Researcher: A tryptophan in a loop stands out at this site on the target, a Mov34/MPN/PAD-1 family protein from Planctomycetes bacterium Pla163. The binder is a nanobody, numbered sequentially rather than by an antibody scheme.

The target sequence is: MDNRTVQIEIDPDQLARAIERSAAELPNEACGLLLGTDHGDGRVVVERVEPTRNATREPAADTFEVHPEDFVRLDGLARELGLDVVGVWHSHPDSAAIPSRTDTERAWPGWSYLIVGRAAHSDVHARSWRLDATARFAEERLLAPRGAVAVAS

The starting nanobody is: QVQLQESGGGLVQPGGSLRLSCAASGRISRNALMSWFRQAPGKEREFVAVARWSGGSTFYADSVQGRFTVSRDDAKNTVYLQMNSLKPEDTAVYYCAILEVDSSGRLKLYWGQGTQVTVSS

Co-folded model of the target and the binder:
């Protein structure tokens, strides 16, 4: 019997926002919020990937805090759009897109954690994670939105 | 689920001190973030300080760094804002806020009612 993996759908243009901000903040961690809908039964749809300020005054490459003013603003925006804050994203400037011990200790159950990392060969890529029932991160399957069809001309 | 009650506001002269309290009722997760915001007349609400409930990390707005200190009393479910060297620019309604899960498991931002701080000679 398969364990059902949570699927997280993010439009590539929205994912690019996190990647672009991550590059702009190097060598420091970048962060932000994910706005969308958690459908419950293993499906999360992210409509907006929004950057925020990192509220660490002297940030190290391994920590982040979403600036509280940006959280308030984006929580309000989510309400206006009929969405929820469904997660957080942050970057690992020097390491893979795998949660650190600090990430695990600070994590909220019920949120998606999108990490923009660099592979050992300087790839930039994103992976998404969620706490399981034992409070350990399990990977979510990152997908493009279902049924999206570009209408030509 | 979470209810917040601020207290400790009042009138004080420039250079004076006040200590604000924010008492929380209900369940507080160890990962909860407790924040202070303020809103002066005619201005948007602005960030003042944040502390993670467990651990000890704190962060302050530039305008209050070195003058304000956040602390907590876990036994009383209370967060404090010690405000020293107060300036007229600190005059505002001060709100506490907490990021915490509701009964459905969703993270929500809960707000207190606010307490007035007035700094004038």
């Amino acid at each position: 019997m398969d364990n059902r993996t949570v699927q997280i759908e993010i439009d590539p243009d929205q994912l690019a926002r996190a990647i672009e901000r991550s590059a702009a903040e190097l060598p420091n961690e970048a962060c932000g919020l994910l706005l969308g809908t958690d459908h419950g039964d293993g499906r999360v749809v992210v409509e907006r990937v929004e950057p925020t300020r990192n509220a660490t005054r002297e940030p190290a490459a391994d920590t982040f805090e979403v600036h509280p003013e940006d959280f308030v603003r984006l929580d309000g925006l989510a309400r206006e759009l009929g969405l929820d804050v469904v997660g957080v994203w942050h970057s690992h400037p020097d390491s893979a897109a795998i949660p650190s011990r600090t990430d695990t200790e600070r994590a909220w159950p019920g949120w998606s954690y999108l990490i923009v990392g660099r592979a050992a060969h300087s790839d930039v890529h994103a992976r998404s994670w969620r706490l399981d029932a034992t409070a350990r991160f399990a990977e979510e399957r990152l997908l493009a939105p279902r049924g999206a069809v570009a209408v030509a001309s | 689920q979470v209810q917040l009650q601020e207290s400790g506001g009042g009138l004080v002269q420039p250079g004076g001190s006040l200590r604000l309290s924010c008492a929380a009722s209900g369940r507080i997760s160890r990962n909860a973030l407790m924040s202070w915001f303020r809103q002066a007349p005619g201005k948007e609400r602005e960030f003042v300080a944040v502390a993670r409930w467990s651990g000890g990390s704190t962060f302050y707005a530039d305008s209050v760094q070195g003058r304000f200190t956040v602390s907590r009393d876990d036994a009383k479910n209370t967060v404090y804002l010690q405000m020293n060297s107060l300036k007229p620019e600190d005059t505002a309604v001060y709100y506490c806020a907490i990021l915490e899960v509701d009964s459905s498991g969703r993270l929500k931002l809960y707000w207190g009612q606010g307490t007035q701080v007035t700094v004038s000679s």

Modeller: That tryptophan is the target's W108. Every structure and binding outcome we discuss comes from computational prediction, not measurement. Each trial is compared with the parent sequence, meaning the best design so far.

Researcher: The binder's N31, in CDR1, lies against target R106 and W108 and hydrogen-bonds to the backbone of A107. N31W: keep or toss?

Modeller: Toss; predicted binding worsens greatly. The variant has no reliable placement on the target, so its contacts are unknown. Tryptophan may be too bulky to fit beside this loop.

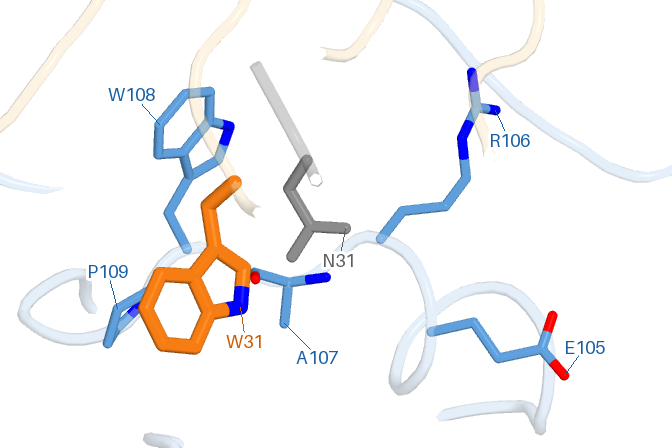
N31W near target residues E105 to P109, with the old side chain gray, the new one orange and the target's residues blue. In every panel, a dashed line is a polar contact in that particular model; some don't hold up in repeat predictions, and the text doesn't count them.

Researcher: L107, in CDR3, touches the target's W108 and W111. Rate L107Q: helps, hurts, or neutral?

Modeller: It hurts predicted binding, and no trustworthy complex emerges. A polar amide is probably a poor substitute for leucine against these aromatic rings.

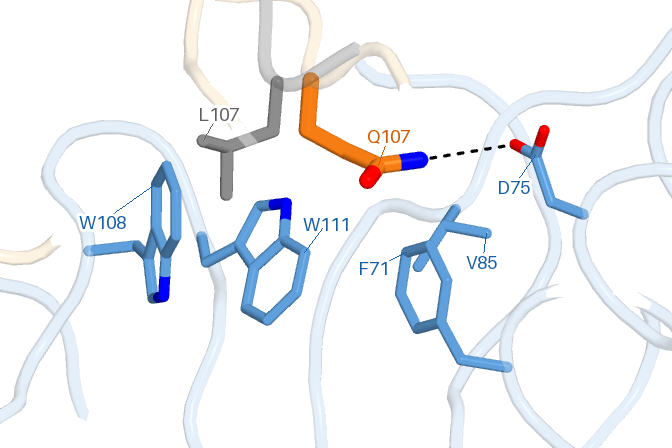
L107Q with target F71, D75, V85, W108 and W111.

Researcher: L99, also in CDR3, rests on target F71. What's L99W likely to do to binding?

Modeller: Diminish it, by the prediction. The binding geometry is uncertain, but the space beside F71 may be too small for tryptophan's double ring.

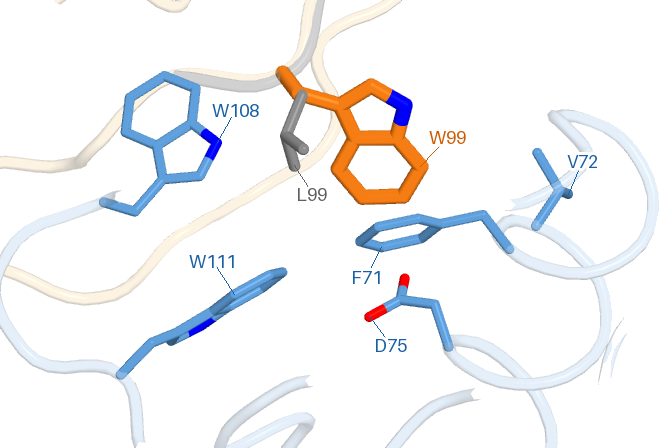
L99W with target F71, V72, D75, W108 and W111.

Researcher: Back to the binder's L107, against target W108 and W111. Does L107W weaken or strengthen binding?

Modeller: It weakens predicted binding sharply, leaving no dependable pose. With both glutamine and tryptophan losing to leucine, I infer that this position needs a nonpolar side chain of moderate size.

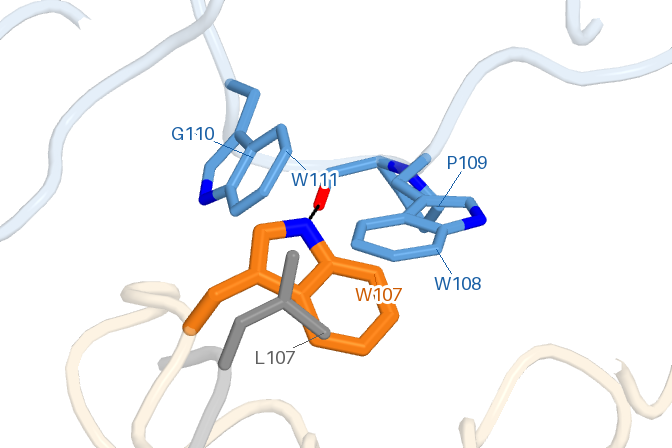
L107W with target W108, P109, G110 and W111.

Researcher: R52, in CDR2, forms a salt bridge with target E65 and also lies against the target's positively charged R106. I need something at least as good as the parent sequence. Does R52F clear that bar?

Modeller: Yes, and it is predicted to surpass it by far, so R52F enters the parent sequence. F52 sits against target A55, E65 and P68. Elsewhere, binder L33 gains contact with target F71, binder W53 with target R106, and binder V101 with target W111, while binder S29 and L107 let go of W108. Removing the repulsion between arginines and adding a nonpolar ring plausibly outweighs the lost salt bridge.

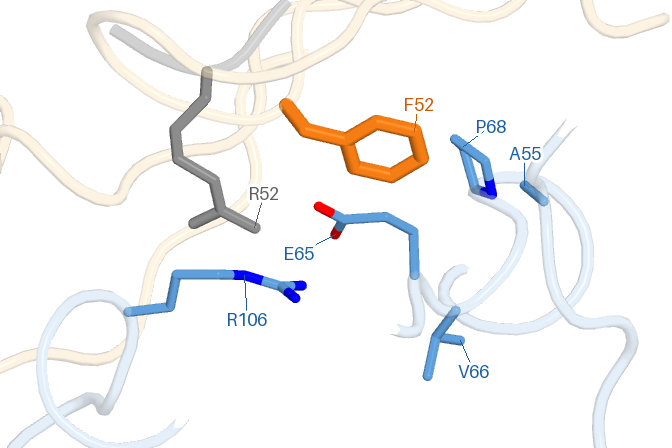
R52F with target A55, E65, V66, P68 and R106.

Researcher: L109, in CDR3, now touches target V72. Any binding benefit from L109Y?

Modeller: None; it's a large predicted liability. Y109 contacts target F71, V72 and D75 and hydrogen-bonds to the backbones of F71 and V72. That looks like a richer interface, so the contacts don't explain the loss.

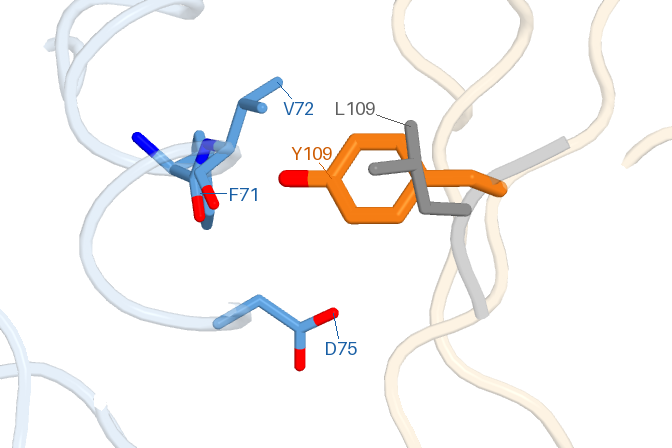
L109Y with target F71, V72 and D75.

Researcher: S29, in CDR1, has no consistent contact with the target in this parent sequence. S29T: keep or toss?

Modeller: Either; predicted binding is about the same, and the parent sequence retains serine. T29 finds no lasting contact either, which probably explains why the extra methyl group matters so little.

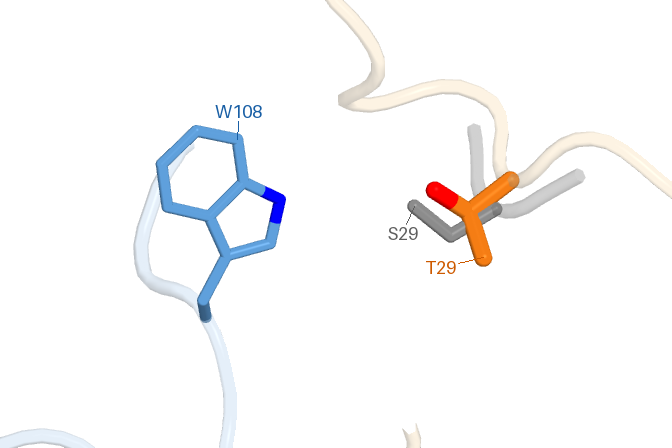
S29T with target W108.

Researcher: L33, in CDR1, touches target F71 and W108. F59, in CDR2, covers target A55, T56 and R57, and binder L99 meets F71. Rate L33P+F59W+L99F: helps, hurts, or neutral?

Modeller: It hurts badly in the prediction, and the binder can't be placed with confidence. Proline might distort the backbone, or the larger rings might crowd the interface. This trial can't assign the damage to any one replacement.

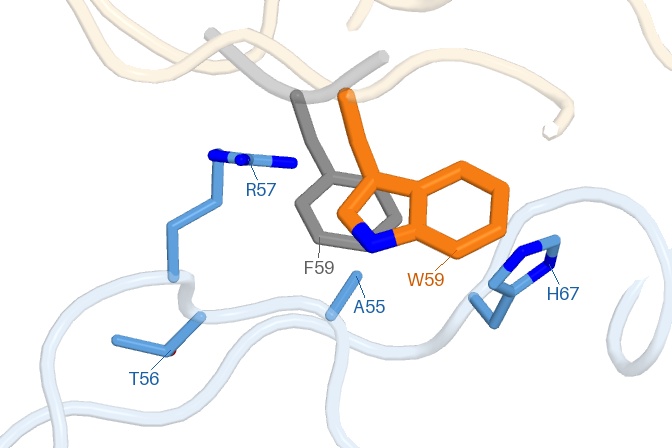
F59W with target A55, T56, R57 and H67.

Researcher: Binder N31 lies against target W108, with hydrogen bonds involving the backbone to both A107 and W108. Binder A32 only grazes W108, and D102, in CDR3, just brushes target P109. What's N31G+A32V+D102E likely to do to binding?

Modeller: The expected result is much weaker binding, with no credible arrangement to inspect. Glycine could loosen CDR1 and give up packing, or valine could crowd it, but neither effect can be separated from that of D102E.

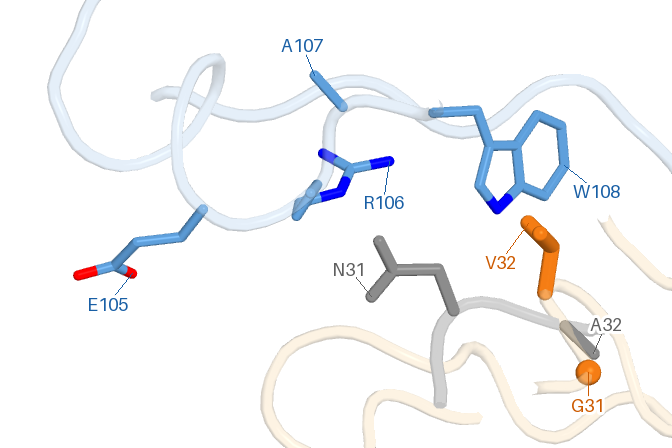
N31G+A32V, with the variant laid onto the parent sequence's pose, beside target E105, R106, A107 and W108.

Researcher: V101, in CDR3, nestles against the target's W108 and W111. Does V101Y weaken or strengthen binding?

Modeller: It weakens modelled binding greatly. Y101 keeps W108 and hydrogen-bonds to the backbone of target P109, but leaves target W111. Binder S29 and L107 regain W108. Meanwhile, binder G105 loses its backbone hydrogen bond to target W111, and binder L33 and F59 lose target F71 and T56, respectively. The larger ring seems to shift the fit well beyond its own position.

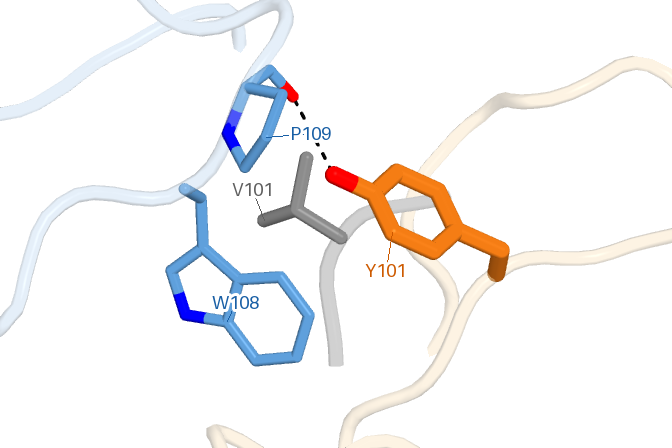
V101Y, with the old binder laid onto the new pose, beside target W108 and P109.

Researcher: Binder L99 still rests on target F71. Does L99I at least match the parent sequence?

Modeller: Yes, and it surpasses it in predicted binding, so L99I is carried forward alongside R52F. I99 keeps F71 and also reaches target P68. Binder L109 picks up target D75, while binder N31 loses its hydrogen bond to target A107. Isoleucine is the same size as leucine but branches nearer the backbone, a shape that probably fits this nonpolar patch better.

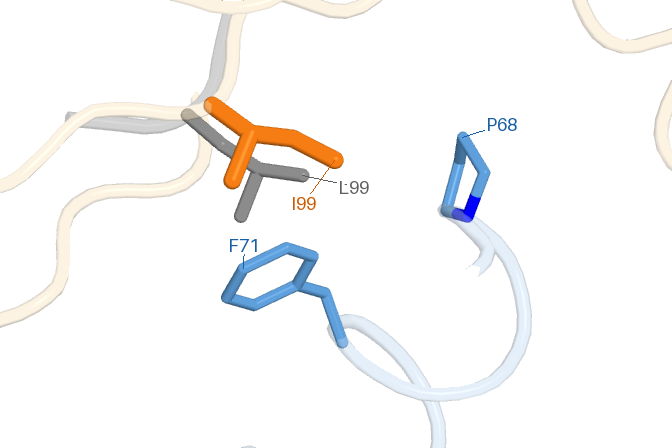
L99I with target P68 and F71.

Researcher: Binder L33 touches target F71 and W108, binder F52 meets target A55 and E65, and binder V101 contacts target W108 and W111. Any binding benefit from L33W+F52H+V101N?

Modeller: None; the computed binding is far worse, and no convincing pose appears. Extra bulk at 33 or greater polarity at 52 and 101 could each disturb the packing, and their shares are unknown.

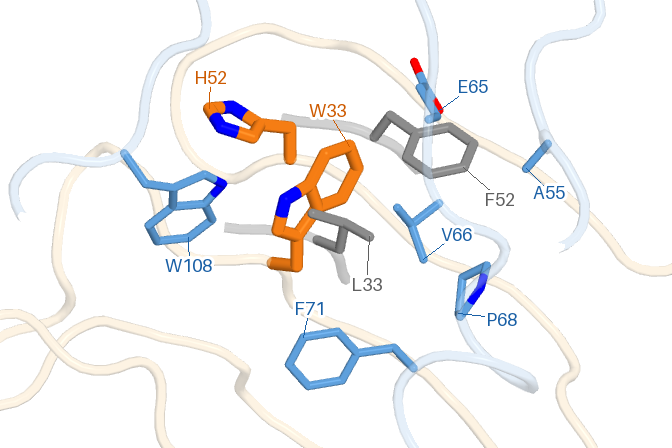
L33W+F52H with target A55, E65, V66, P68, F71 and W108.

Researcher: Binder N31 now leans on target W108, binder L33 on target F71 and W108, and binder L109 on target V72 and D75. N31L+L33Y+L109I: keep or toss?

Modeller: Keep; predicted binding improves, and all three join the parent sequence. L31 lies against target R106 and W108. Y33 gives up W108 but holds F71, and hydrogen-bonds to target E65 and the backbone of V66. I109 touches the same residues as the leucine it replaces. Broader packing at 31 and the tyrosine's hydrogen bonds are plausible contributors, though no replacement is isolated here.

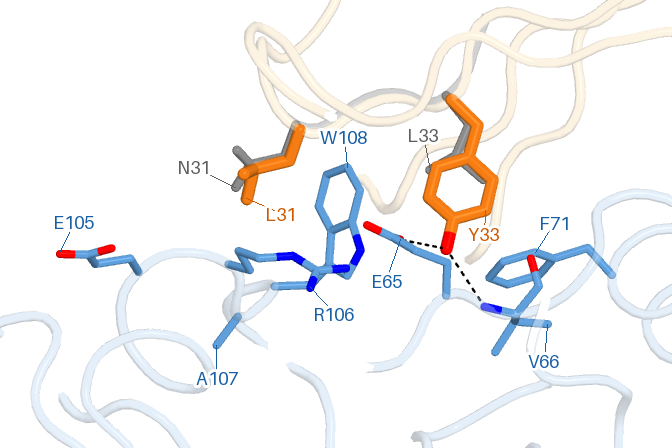
N31L+L33Y with target E65, V66, F71 and E105 to W108.

Researcher: Take that binder Y33, with its ring on target F71 and its hydrogen bonds to E65 and V66. Rate Y33D: helps, hurts, or neutral?

Modeller: Roughly neutral in the prediction, so tyrosine stays. D33 loses those contacts and sits near the like charge of E65, but forms a salt bridge with target R106. Binder L31 adds a backbone hydrogen bond to that arginine, while binder F52 and F59 gain target P68 and R57, respectively. The gains and losses may simply cancel.

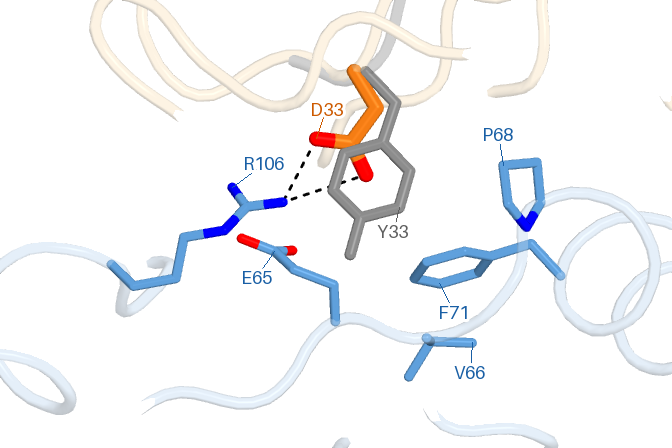
Y33D with target E65, V66, P68, F71 and R106.

Researcher: Binder L31 touches target R106 and W108, binder Y33 engages target E65, V66 and F71, and binder I99 spans target P68 and F71. What's L31M+Y33H+I99L likely to do to binding?

Modeller: Likely nothing much; the prediction is about level, and the parent sequence stands. M31 touches target W108 and P109, with a backbone hydrogen bond to W108. H33 trades the tyrosine's contacts for W108, and L99 keeps only F71. Binder W53, S54 and F59 gain target W108, R106 and R57, respectively, while binder S29 and E100 lose W108 and binder F52 loses target A55. Since I99L undoes an earlier gain, the other replacements may be compensating.

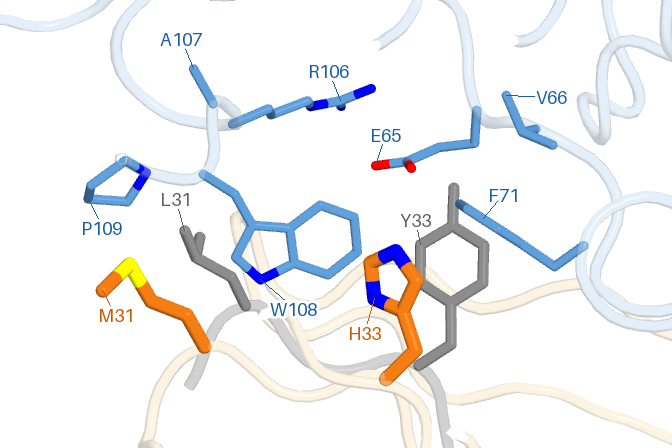
L31M+Y33H with target E65, V66, F71 and R106 to P109.

Researcher: Which design comes out best overall?

Modeller: The one carrying N31L+L33Y+R52F+L99I+L109I. Its predicted binding is far better than the starting nanobody's, and its interface is modelled with confidence.

Its sequence is: QVQLQESGGGLVQPGGSLRLSCAASGRISRLAYMSWFRQAPGKEREFVAVAFWSGGSTFYADSVQGRFTVSRDDAKNTVYLQMNSLKPEDTAVYYCAIIEVDSSGRLKIYWGQGTQVTVSS

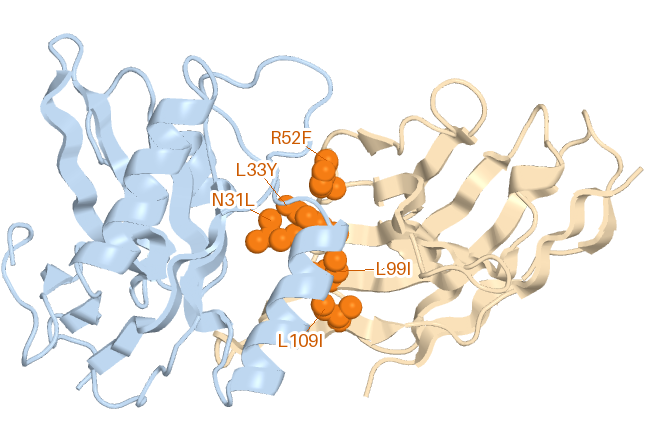
The whole final complex, with the target pale blue, the binder pale orange and the side chains that differ from the start as orange spheres.

Researcher: So what does this target want from a binder?

Modeller: The predictions favor closely fitted nonpolar packing. The clearest case is phenylalanine over arginine at binder position 52, against target A55 and E65. Along the target's helix from P68 to D75, they favor medium aliphatic side chains: isoleucine at 99, and isoleucine or leucine at 109. The binder's framework residues F37, F47 and W111 also cover that helix, though no trial varies them.

Around the target's W108 and W111, the favored binder residues are valine at 101 and leucine at 107, with the backbone of G105 hydrogen-bonding to target W111. Position 31 accommodates leucine or methionine, each seen only alongside other replacements. Position 33 has alternatives, since tyrosine bonded to target E65 and aspartate paired with target R106 fare similarly, and position 29 takes serine or threonine.

The predictions argue against tryptophan at binder positions 31, 99 and 107, tyrosine at 101 and 109, and glutamine at 107. At these positions they favor a nonpolar side chain of modest size, even where a larger ring offers new hydrogen bonds.